Mutations in an antibody Fv modelled against KhpA

The target was the bacterial RNA-binding protein KhpA: MKTALSYIISSLVDSPDKVSITEEGDGELITFKVTVGKDDMGKVIGKNGKVIRAIRNVLKIPAIKQNKKINIVLEESQS

The starting Fv, numbered sequentially along its heavy (H:) and light (L:) chains, with unprefixed residues below belonging to the target: VH: QVQLVQSEAEVKKPGSSVKVSCKASGGIFSNYAFSWVRQAPGQGLEWMGGIDLKLQVKNYAQKFQGRVTITADKSTSTAYMELSSLRSEDTAVYYCARSLSEDDEYSVGNLAYWGQGTLVTVSS VL: DIQMTQSPSSLSASVGDRVTITCRASQSIDSDLNWYQQKPGKAPKLLIYAASSLHSGVPSRFSGSGSGTDFTLTISSLQPEDFATYYCQQAYSVRPTFGQGTKVEIK

Folding the sequences together gives this model.
């Protein structure tokens, strides 16, 4: 799941070197904290949130296969 | 019915930080977006950043050079904004505002309900 | 960032007048434009969202129109309580921006 998310985010952004993904979880819920550069936030969110919702929908399939729930938190890099 | 109650006015020294709270009632807290907007004396409105709790997205205005941190506590239905490295030009009224609807759309810009404002004065 | 420019910066009008305020975006924002009213010492109040939709409790003398880059707020018959500063604001991009404001003064 993390590798797929990293691939998707890196293909959407102009500054993949600013992408950071951390995984946190207690076995049944996995939280991915995604950080992207400020100029890439719009590309990951998409118009009216369409892109970020689509990303979550794509990751639901492998999450179900692994009997996990996933949570994706998106934040702008503050470097 | 919808109510946003902000923390009290503060006086701060340059170089310090301030954290303003915004307690929300009316509706399910985690279904909305919250934005922070400031207004310096005699000036217009300036969006600082926002958190869309339903989409779990945070975004910030470029102007603040990474000095702004926005958080939320679902257990207390409270949004927070922290501004660090304060300067005299940060003297302003800071408003929190909540999104209009519960839909799935990114909504930090649809500011239907506003708190009363919190005056932050930065002086030496 | 999308720049929002209001015109005029201020105006004076009499009770009963038709008042028109314009707002121009630096790029197309479709119909994703909001209007706010702010009275001195008070928080802003949402009047119009999505260019033309009245927010709950807003009097019908307020109306909004436009799409793309050019938008208008109209007060059909100015009332004494309409003395305020009015702001447009785009909600199109992930970083909302406000116009500089238009101060409406009652003669």

All structures were predicted, and every verdict on binding was computed from them rather than measured.

Mutant 1. With H:p.Tyr106Pro in CDR-H3 and L:p.Tyr92Gln in CDR-L3, the Fv scored below the starting design, which remained the working design. H:Tyr106 had rested against Ile45 on a target helix, and L:Tyr92 against Lys47 in a loop. The mutant could not be placed with confidence, so its contacts were unknown, though losing two aromatic surfaces was a plausible cause.

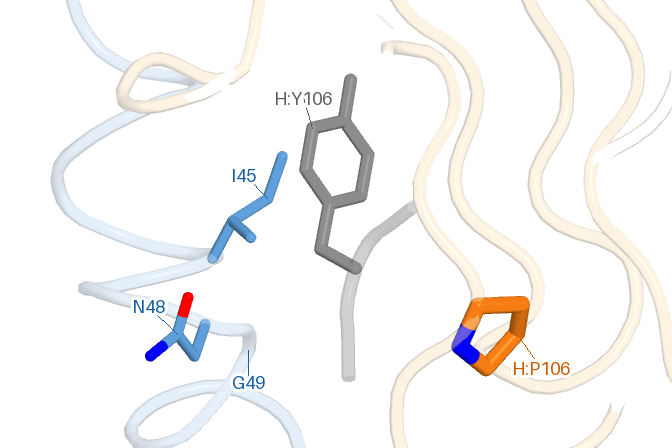
H:p.Tyr106Pro laid onto the earlier pose near Ile45, Asn48 and Gly49, with the old side chain gray, the new one orange and target residues blue. The close-ups each come from a single predicted structure, whose polar contacts are dashed; the description keeps to bonds found in a majority of the models.

Mutant 2. H:p.Gln56Leu in CDR-H2 and H:p.Glu105Lys in CDR-H3 made the Fv more likely to bind, by the model, and both entered the working design. H:Leu56 replaced a hydrogen bond to Asn71 with packing, while keeping the Val73 contact and the backbone hydrogen bond to Leu74. A nonpolar side chain may have suited this strand surface. H:Lys105 lay against Asn48 just as the glutamate had, so contacts revealed no benefit from the charge reversal. The gain came despite lost framework packing on Gln78 and Lys38.

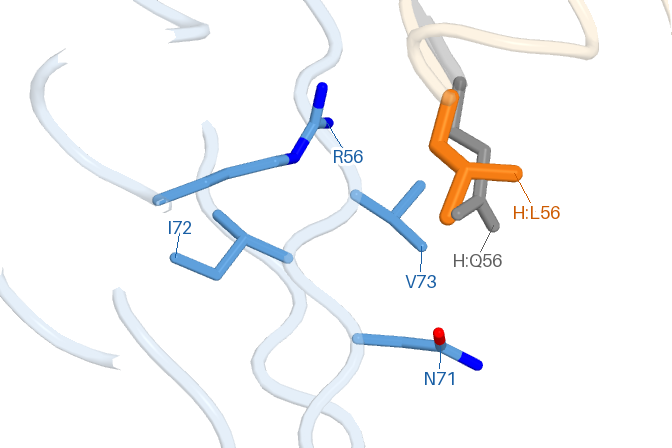
H:p.Gln56Leu beside Arg56, Asn71, Ile72 and Val73.

Mutant 3. Combining H:p.Leu56Phe with L:p.Asp30Tyr in CDR-L1 gave a score below the working design. The phenylalanine retained leucine's contacts with Asn71, Val73 and the Leu74 backbone. L:Asp30 had only grazed Lys47, and the tyrosine found no lasting partner. These small differences left the decline largely unexplained.

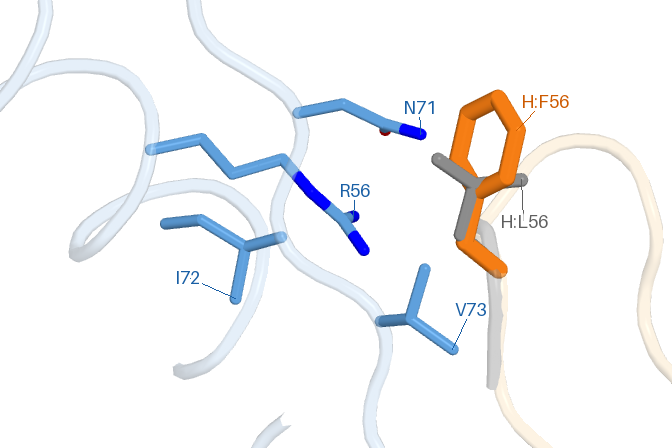
H:p.Leu56Phe with Arg56, Asn71, Ile72 and Val73.

Mutant 4. The pair H:p.Leu56Trp and H:p.Asp104Thr scored far below the working design. H:Leu56 had covered Asn71 and Val73, while H:Asp104 in CDR-H3 had packed against Arg53 and formed a backbone hydrogen bond with it. No reliable pose emerged. Excess bulk at the strand or lost negative charge beside the arginine could have been responsible.

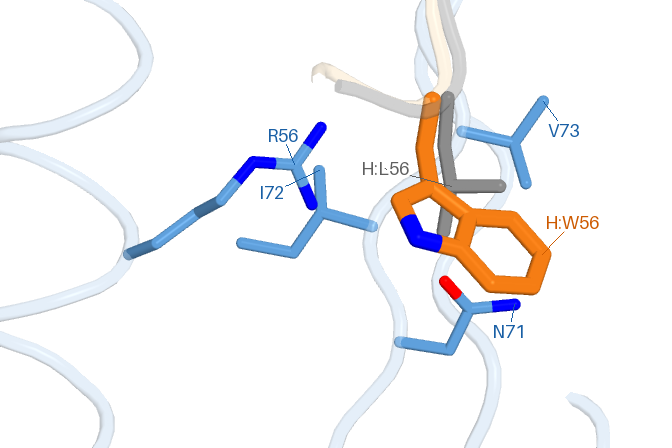
H:p.Leu56Trp near Arg56, Asn71, Ile72 and Val73.

Mutant 5. H:p.Asn59Val in CDR-H2 and L:p.Arg95Tyr in CDR-L3 lifted the score above the working design and were carried forward. L:Tyr95 preserved the arginine's packing on Lys38 and its hydrogen bond to that residue's backbone. It exchanged a salt bridge to Glu76 for a hydrogen bond and added packing on Met41. H:Val59 only brushed Met41, Ile45 and Glu76, whereas the asparagine had packed on Met41. Framework H:Gln62 also regained Lys38. Tyrosine's ring and hydroxyl seemed suited to this mixed nonpolar and charged patch, although its contribution was not isolated.

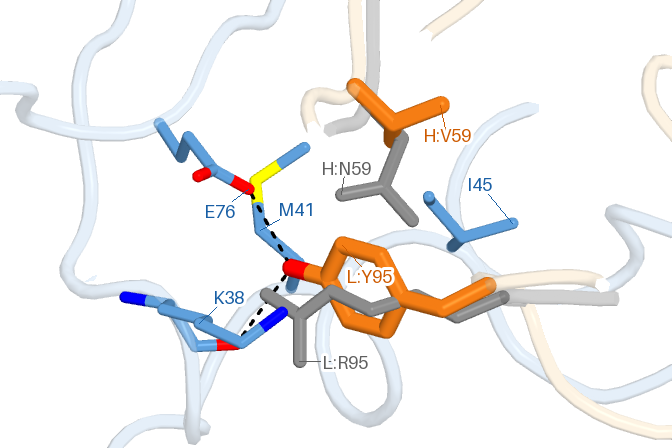
L:p.Arg95Tyr and H:p.Asn59Val among Lys38, Met41, Ile45 and Glu76.

Mutant 6. Carrying H:p.Leu55Ala in CDR-H2 and L:p.Tyr92Leu, the Fv was much less likely to bind, by the model. Alanine kept the backbone hydrogen bond to target Arg56 but lost leucine's packing on Ile52 and Arg53, presumably being too short to reach them. L:Leu92 let go of Lys47. The salt bridge from L:Asp32 to Lys47 also disappeared, as did H:Tyr60's contact with Glu76.

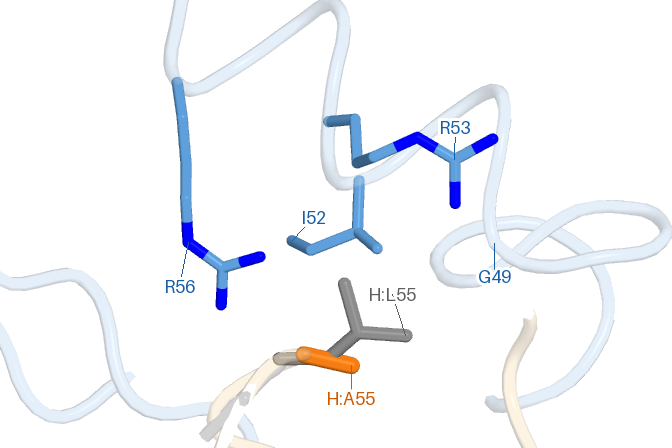
H:p.Leu55Ala facing Gly49, Ile52, Arg53 and Arg56.

Mutant 7. H:p.Tyr106Arg together with L:p.Tyr95Ser fell far below the working design. H:Tyr106 had packed on Ile45 and Asn48 and bonded to the Asn48 backbone, whereas the arginine held no stable contact. L:Ser95 offered only a hydrogen bond to Lys38, giving up Met41 and Glu76, and H:Leu55 slipped off Ile52. Neither replacement appeared able to cover nonpolar surface as the rings had.

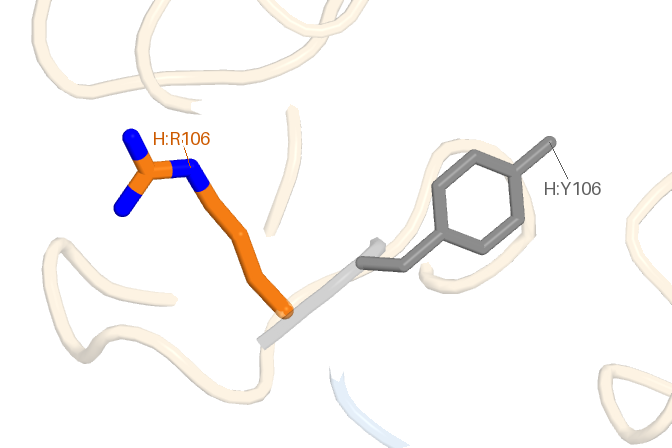
H:p.Tyr106Arg with the earlier binder laid onto the new pose and no target residue near enough to draw.

Mutant 8. Introducing H:p.Val57Leu in CDR-H2 and H:p.Asp104Ser left the Fv far less likely to bind, by the model. Leucine met the same hydrophobic pair as valine, Ile45 and Leu74. Serine maintained the backbone hydrogen bond to Arg53 but lost aspartate's packing and salt bridge, and H:Leu55 lost Ile52. The missing charge pair was the most visible explanation, though the larger leucine might also have fitted poorly.

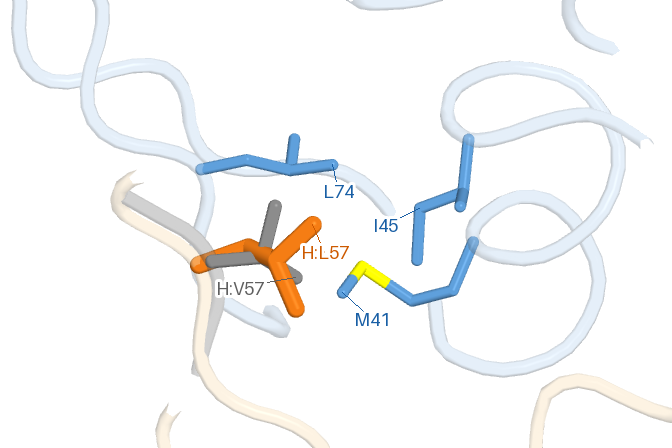
H:p.Val57Leu next to Met41, Ile45 and Leu74.

Mutant 9. This mutant, H:p.Leu56Ile with L:p.Tyr92Gln, scored below the working design. Leucine had by then spanned Asn71, Ile72 and Val73. Isoleucine, which branches closer to the backbone, packed only on Val73 while retaining the bond to Leu74. L:Gln92 scarcely reached Lys47, and H:Tyr106 stopped packing on Asn48. The result suggested that side-chain shape mattered alongside hydrophobicity.

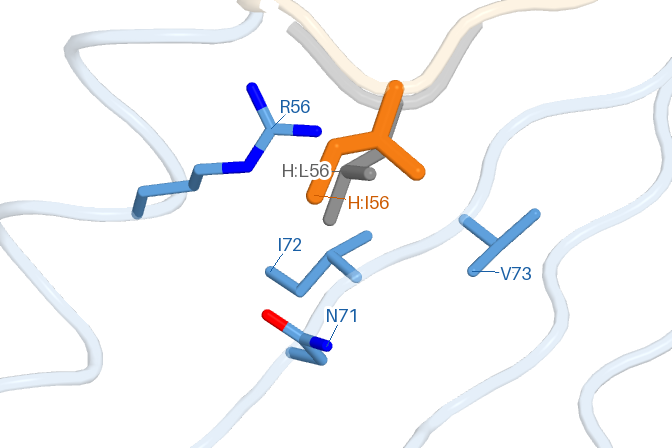
H:p.Leu56Ile alongside Arg56, Asn71, Ile72 and Val73.

Mutant 10. Two CDR-H3 mutations, H:p.Asp104Glu and H:p.Tyr106Phe, scored above the working design and became part of it. Glutamate preserved all of aspartate's interactions with Arg53. Phenylalanine kept the Ile45 packing and the Asn48 backbone bond, indicating that the hydroxyl was dispensable, but no longer packed on Asn48. Elsewhere L:Val94 gained Met41, while H:Leu56 lost Ile72 and H:Lys58 lost a salt bridge to Glu75. This mixed exchange did not clearly account for the improvement.

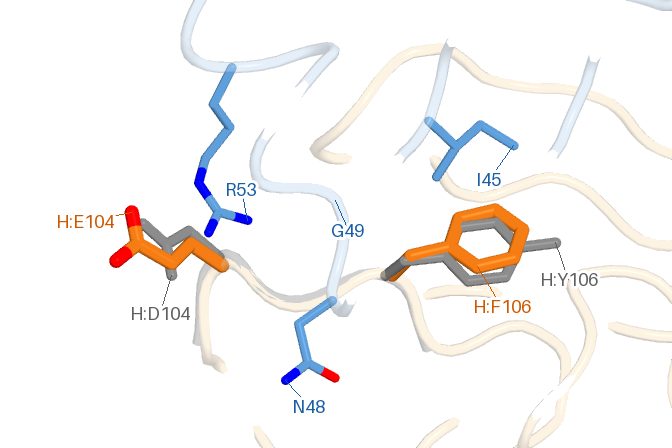
H:p.Tyr106Phe and H:p.Asp104Glu with Ile45, Asn48, Gly49 and Arg53.

Mutant 11. With H:p.Leu56Trp and H:p.Lys105Tyr, the score dropped far below the working design. Tryptophan retained Asn71 and the Leu74 backbone bond but lost Val73. H:Tyr105 added Arg53 to the Asn48 contact that lysine had made. However, H:Glu104 lost its packing and backbone hydrogen bond to Arg53, and H:Phe106 its bond to Asn48. The new ring may have engaged the arginine at its neighbors' expense.

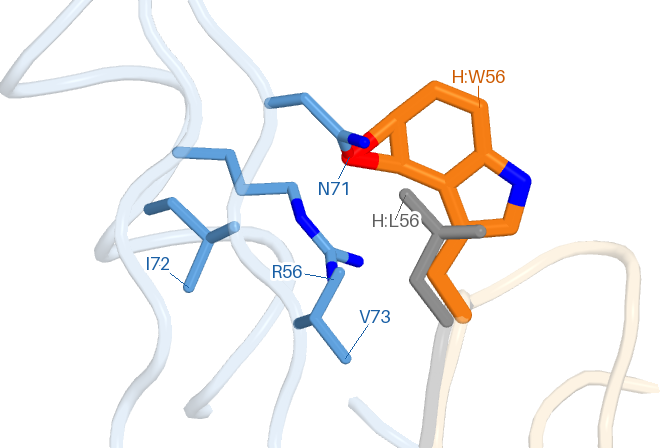
H:p.Leu56Trp shown with Arg56, Asn71, Ile72 and Val73.

Mutant 12. H:p.Val59Ser and L:p.Val94Leu, the latter in CDR-L3, made binding much less likely, by the model. Serine lost even valine's faint contacts. L:Leu94 still met Met41 and Ile45 but no longer Gly42. H:Phe106 came away from Ile45 and Asn48, and H:Gln62 from Lys38. Glycine lets a partner approach a helix closely, and the larger side chain may have prevented that fit.

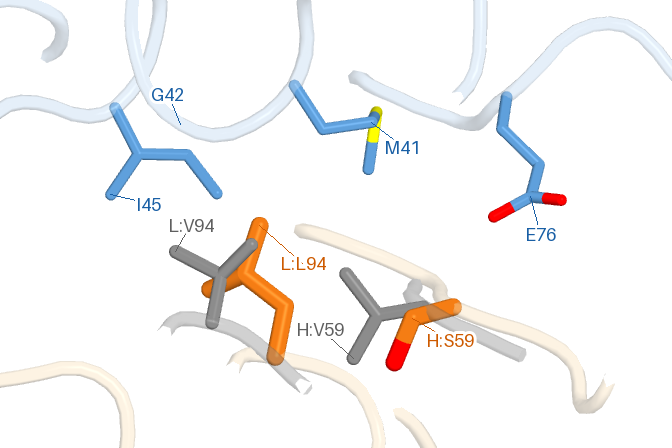
L:p.Val94Leu and H:p.Val59Ser around Met41, Gly42, Ile45 and Glu76.

Mutant 13. The adjacent mutations H:p.Leu55Ile and H:p.Leu56Gly scored far below the working design. Both backbone hydrogen bonds, to target Arg56 and Leu74, survived. Yet isoleucine lost the packing on Ile52 and Arg53, glycine lost that on Asn71 and Val73, and L:Val94 left Met41. Backbone bonding apparently could not make up for the missing side-chain cover.

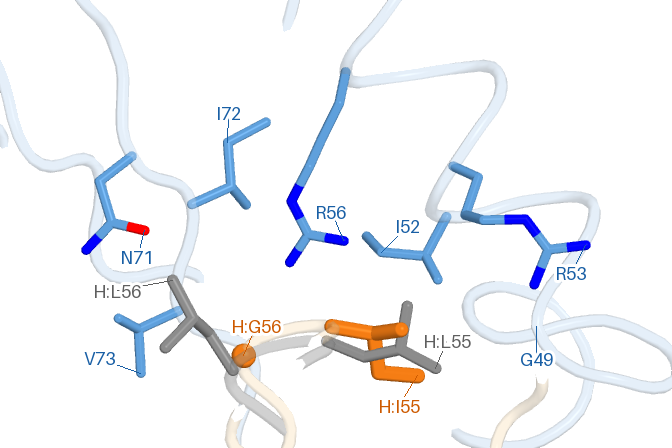
H:p.Leu55Ile and H:p.Leu56Gly near Ile52, Arg53, Arg56, Asn71 and Val73.

Mutant 14. After H:p.Glu104Pro and L:p.Asp30Asn, the Fv was less likely to bind, by the model. Proline kept the backbone hydrogen bond to Arg53 but gave up the packing and salt bridge, and L:Val94 lost Met41. Neither residue at L:30 held a steady target contact, which pointed to the loss of the acid at H:104 as the likelier cause.

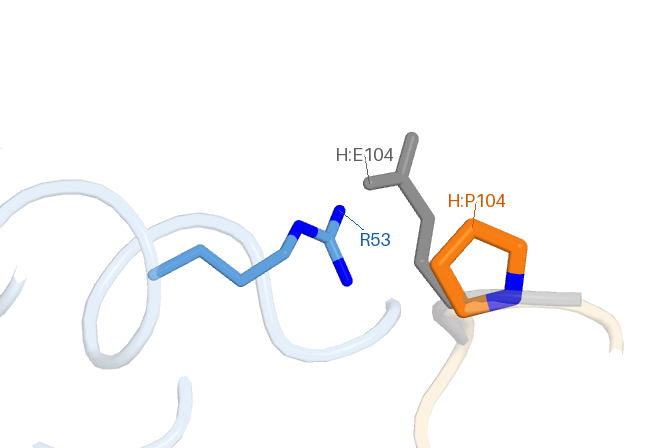
H:p.Glu104Pro beside Arg53.

Mutant 15. Pairing H:p.Leu55Phe with L:p.Val94Ile put the Fv below the working design. Phenylalanine preserved leucine's contacts and added Gly49. L:Ile94, like leucine earlier, kept Met41 and Ile45 but lost Gly42, and L:Tyr95 came off Met41. A poorer light-chain fit on the helix may have outweighed the added contact, though the ring itself could also have been unfavorable.

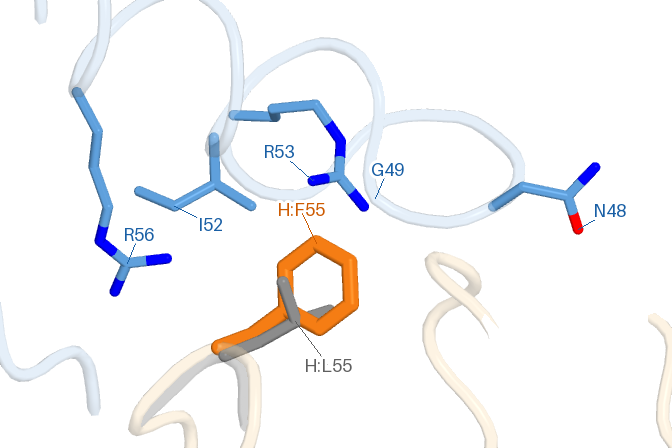
H:p.Leu55Phe among Asn48, Gly49, Ile52, Arg53 and Arg56.

Mutant 16. H:p.Leu55Tyr and H:p.Lys58Gly, both in CDR-H2, scored far below the working design. Tyrosine kept leucine's contacts and added a hydrogen bond to Arg53 and packing on target Arg56. H:Gly58 lost lysine's backbone hydrogen bond to Leu74 and its packing on Glu75, only skimming Met41 and Leu74, while L:Val94 lost Met41. Glycine's flexibility probably loosened the pairing with the target strand.

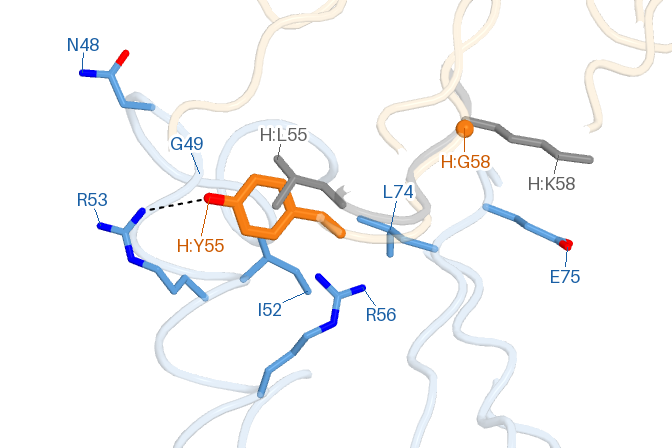
H:p.Leu55Tyr and H:p.Lys58Gly with Ile52, Arg53, Arg56, Leu74 and Glu75.

The best design was mutant 10, which had a confidently predicted interface and was far more likely to bind than the start, by the model. It carried H:p.Gln56Leu, H:p.Asn59Val, H:p.Asp104Glu, H:p.Glu105Lys, H:p.Tyr106Phe and L:p.Arg95Tyr.

Its sequence was: VH: QVQLVQSEAEVKKPGSSVKVSCKASGGIFSNYAFSWVRQAPGQGLEWMGGIDLKLLVKVYAQKFQGRVTITADKSTSTAYMELSSLRSEDTAVYYCARSLSEDEKFSVGNLAYWGQGTLVTVSS VL: DIQMTQSPSSLSASVGDRVTITCRASQSIDSDLNWYQQKPGKAPKLLIYAASSLHSGVPSRFSGSGSGTDFTLTISSLQPEDFATYYCQQAYSVYPTFGQGTKVEIK

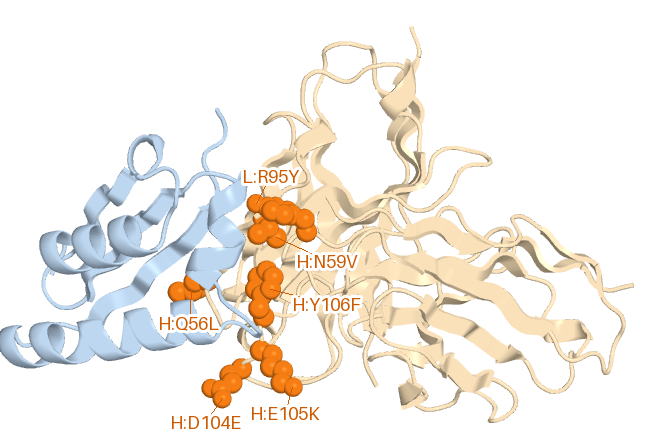
The final complex, with the target pale blue, the binder pale orange and side chains that differ from the start as orange spheres.

Because mutations always came in pairs, preferences at single positions remained inferences. Along the target strand, the predictions favored CDR-H2 backbone hydrogen bonds to Leu74 from H:56 and H:58, supported by medium-sized aliphatic side chains: H:Leu55 on Ile52 and Arg53, H:Leu56 on Asn71 and Val73, and H:Val57 between Ile45 and Leu74. In CDR-H3 they favored an acid at H:104 for Arg53 and an aromatic ring at H:106 for Ile45, with a backbone bond to Asn48. In the light chain they favored compact L:Val94 against Gly42, L:Tyr95 spanning Lys38, Met41 and Glu76, and retention of L:Asp32 and L:Tyr92 near Lys47. The roles of H:Val59 and H:Lys105 were less clear.

The predictions argued against aromatic, beta-branched or very small residues at H:55 and H:56, glycine at H:58, neutral residues at H:104, larger side chains at L:94, and loss of the rings at H:106, L:92 or L:95. Added contacts did not rescue mutants that gave up these established interactions.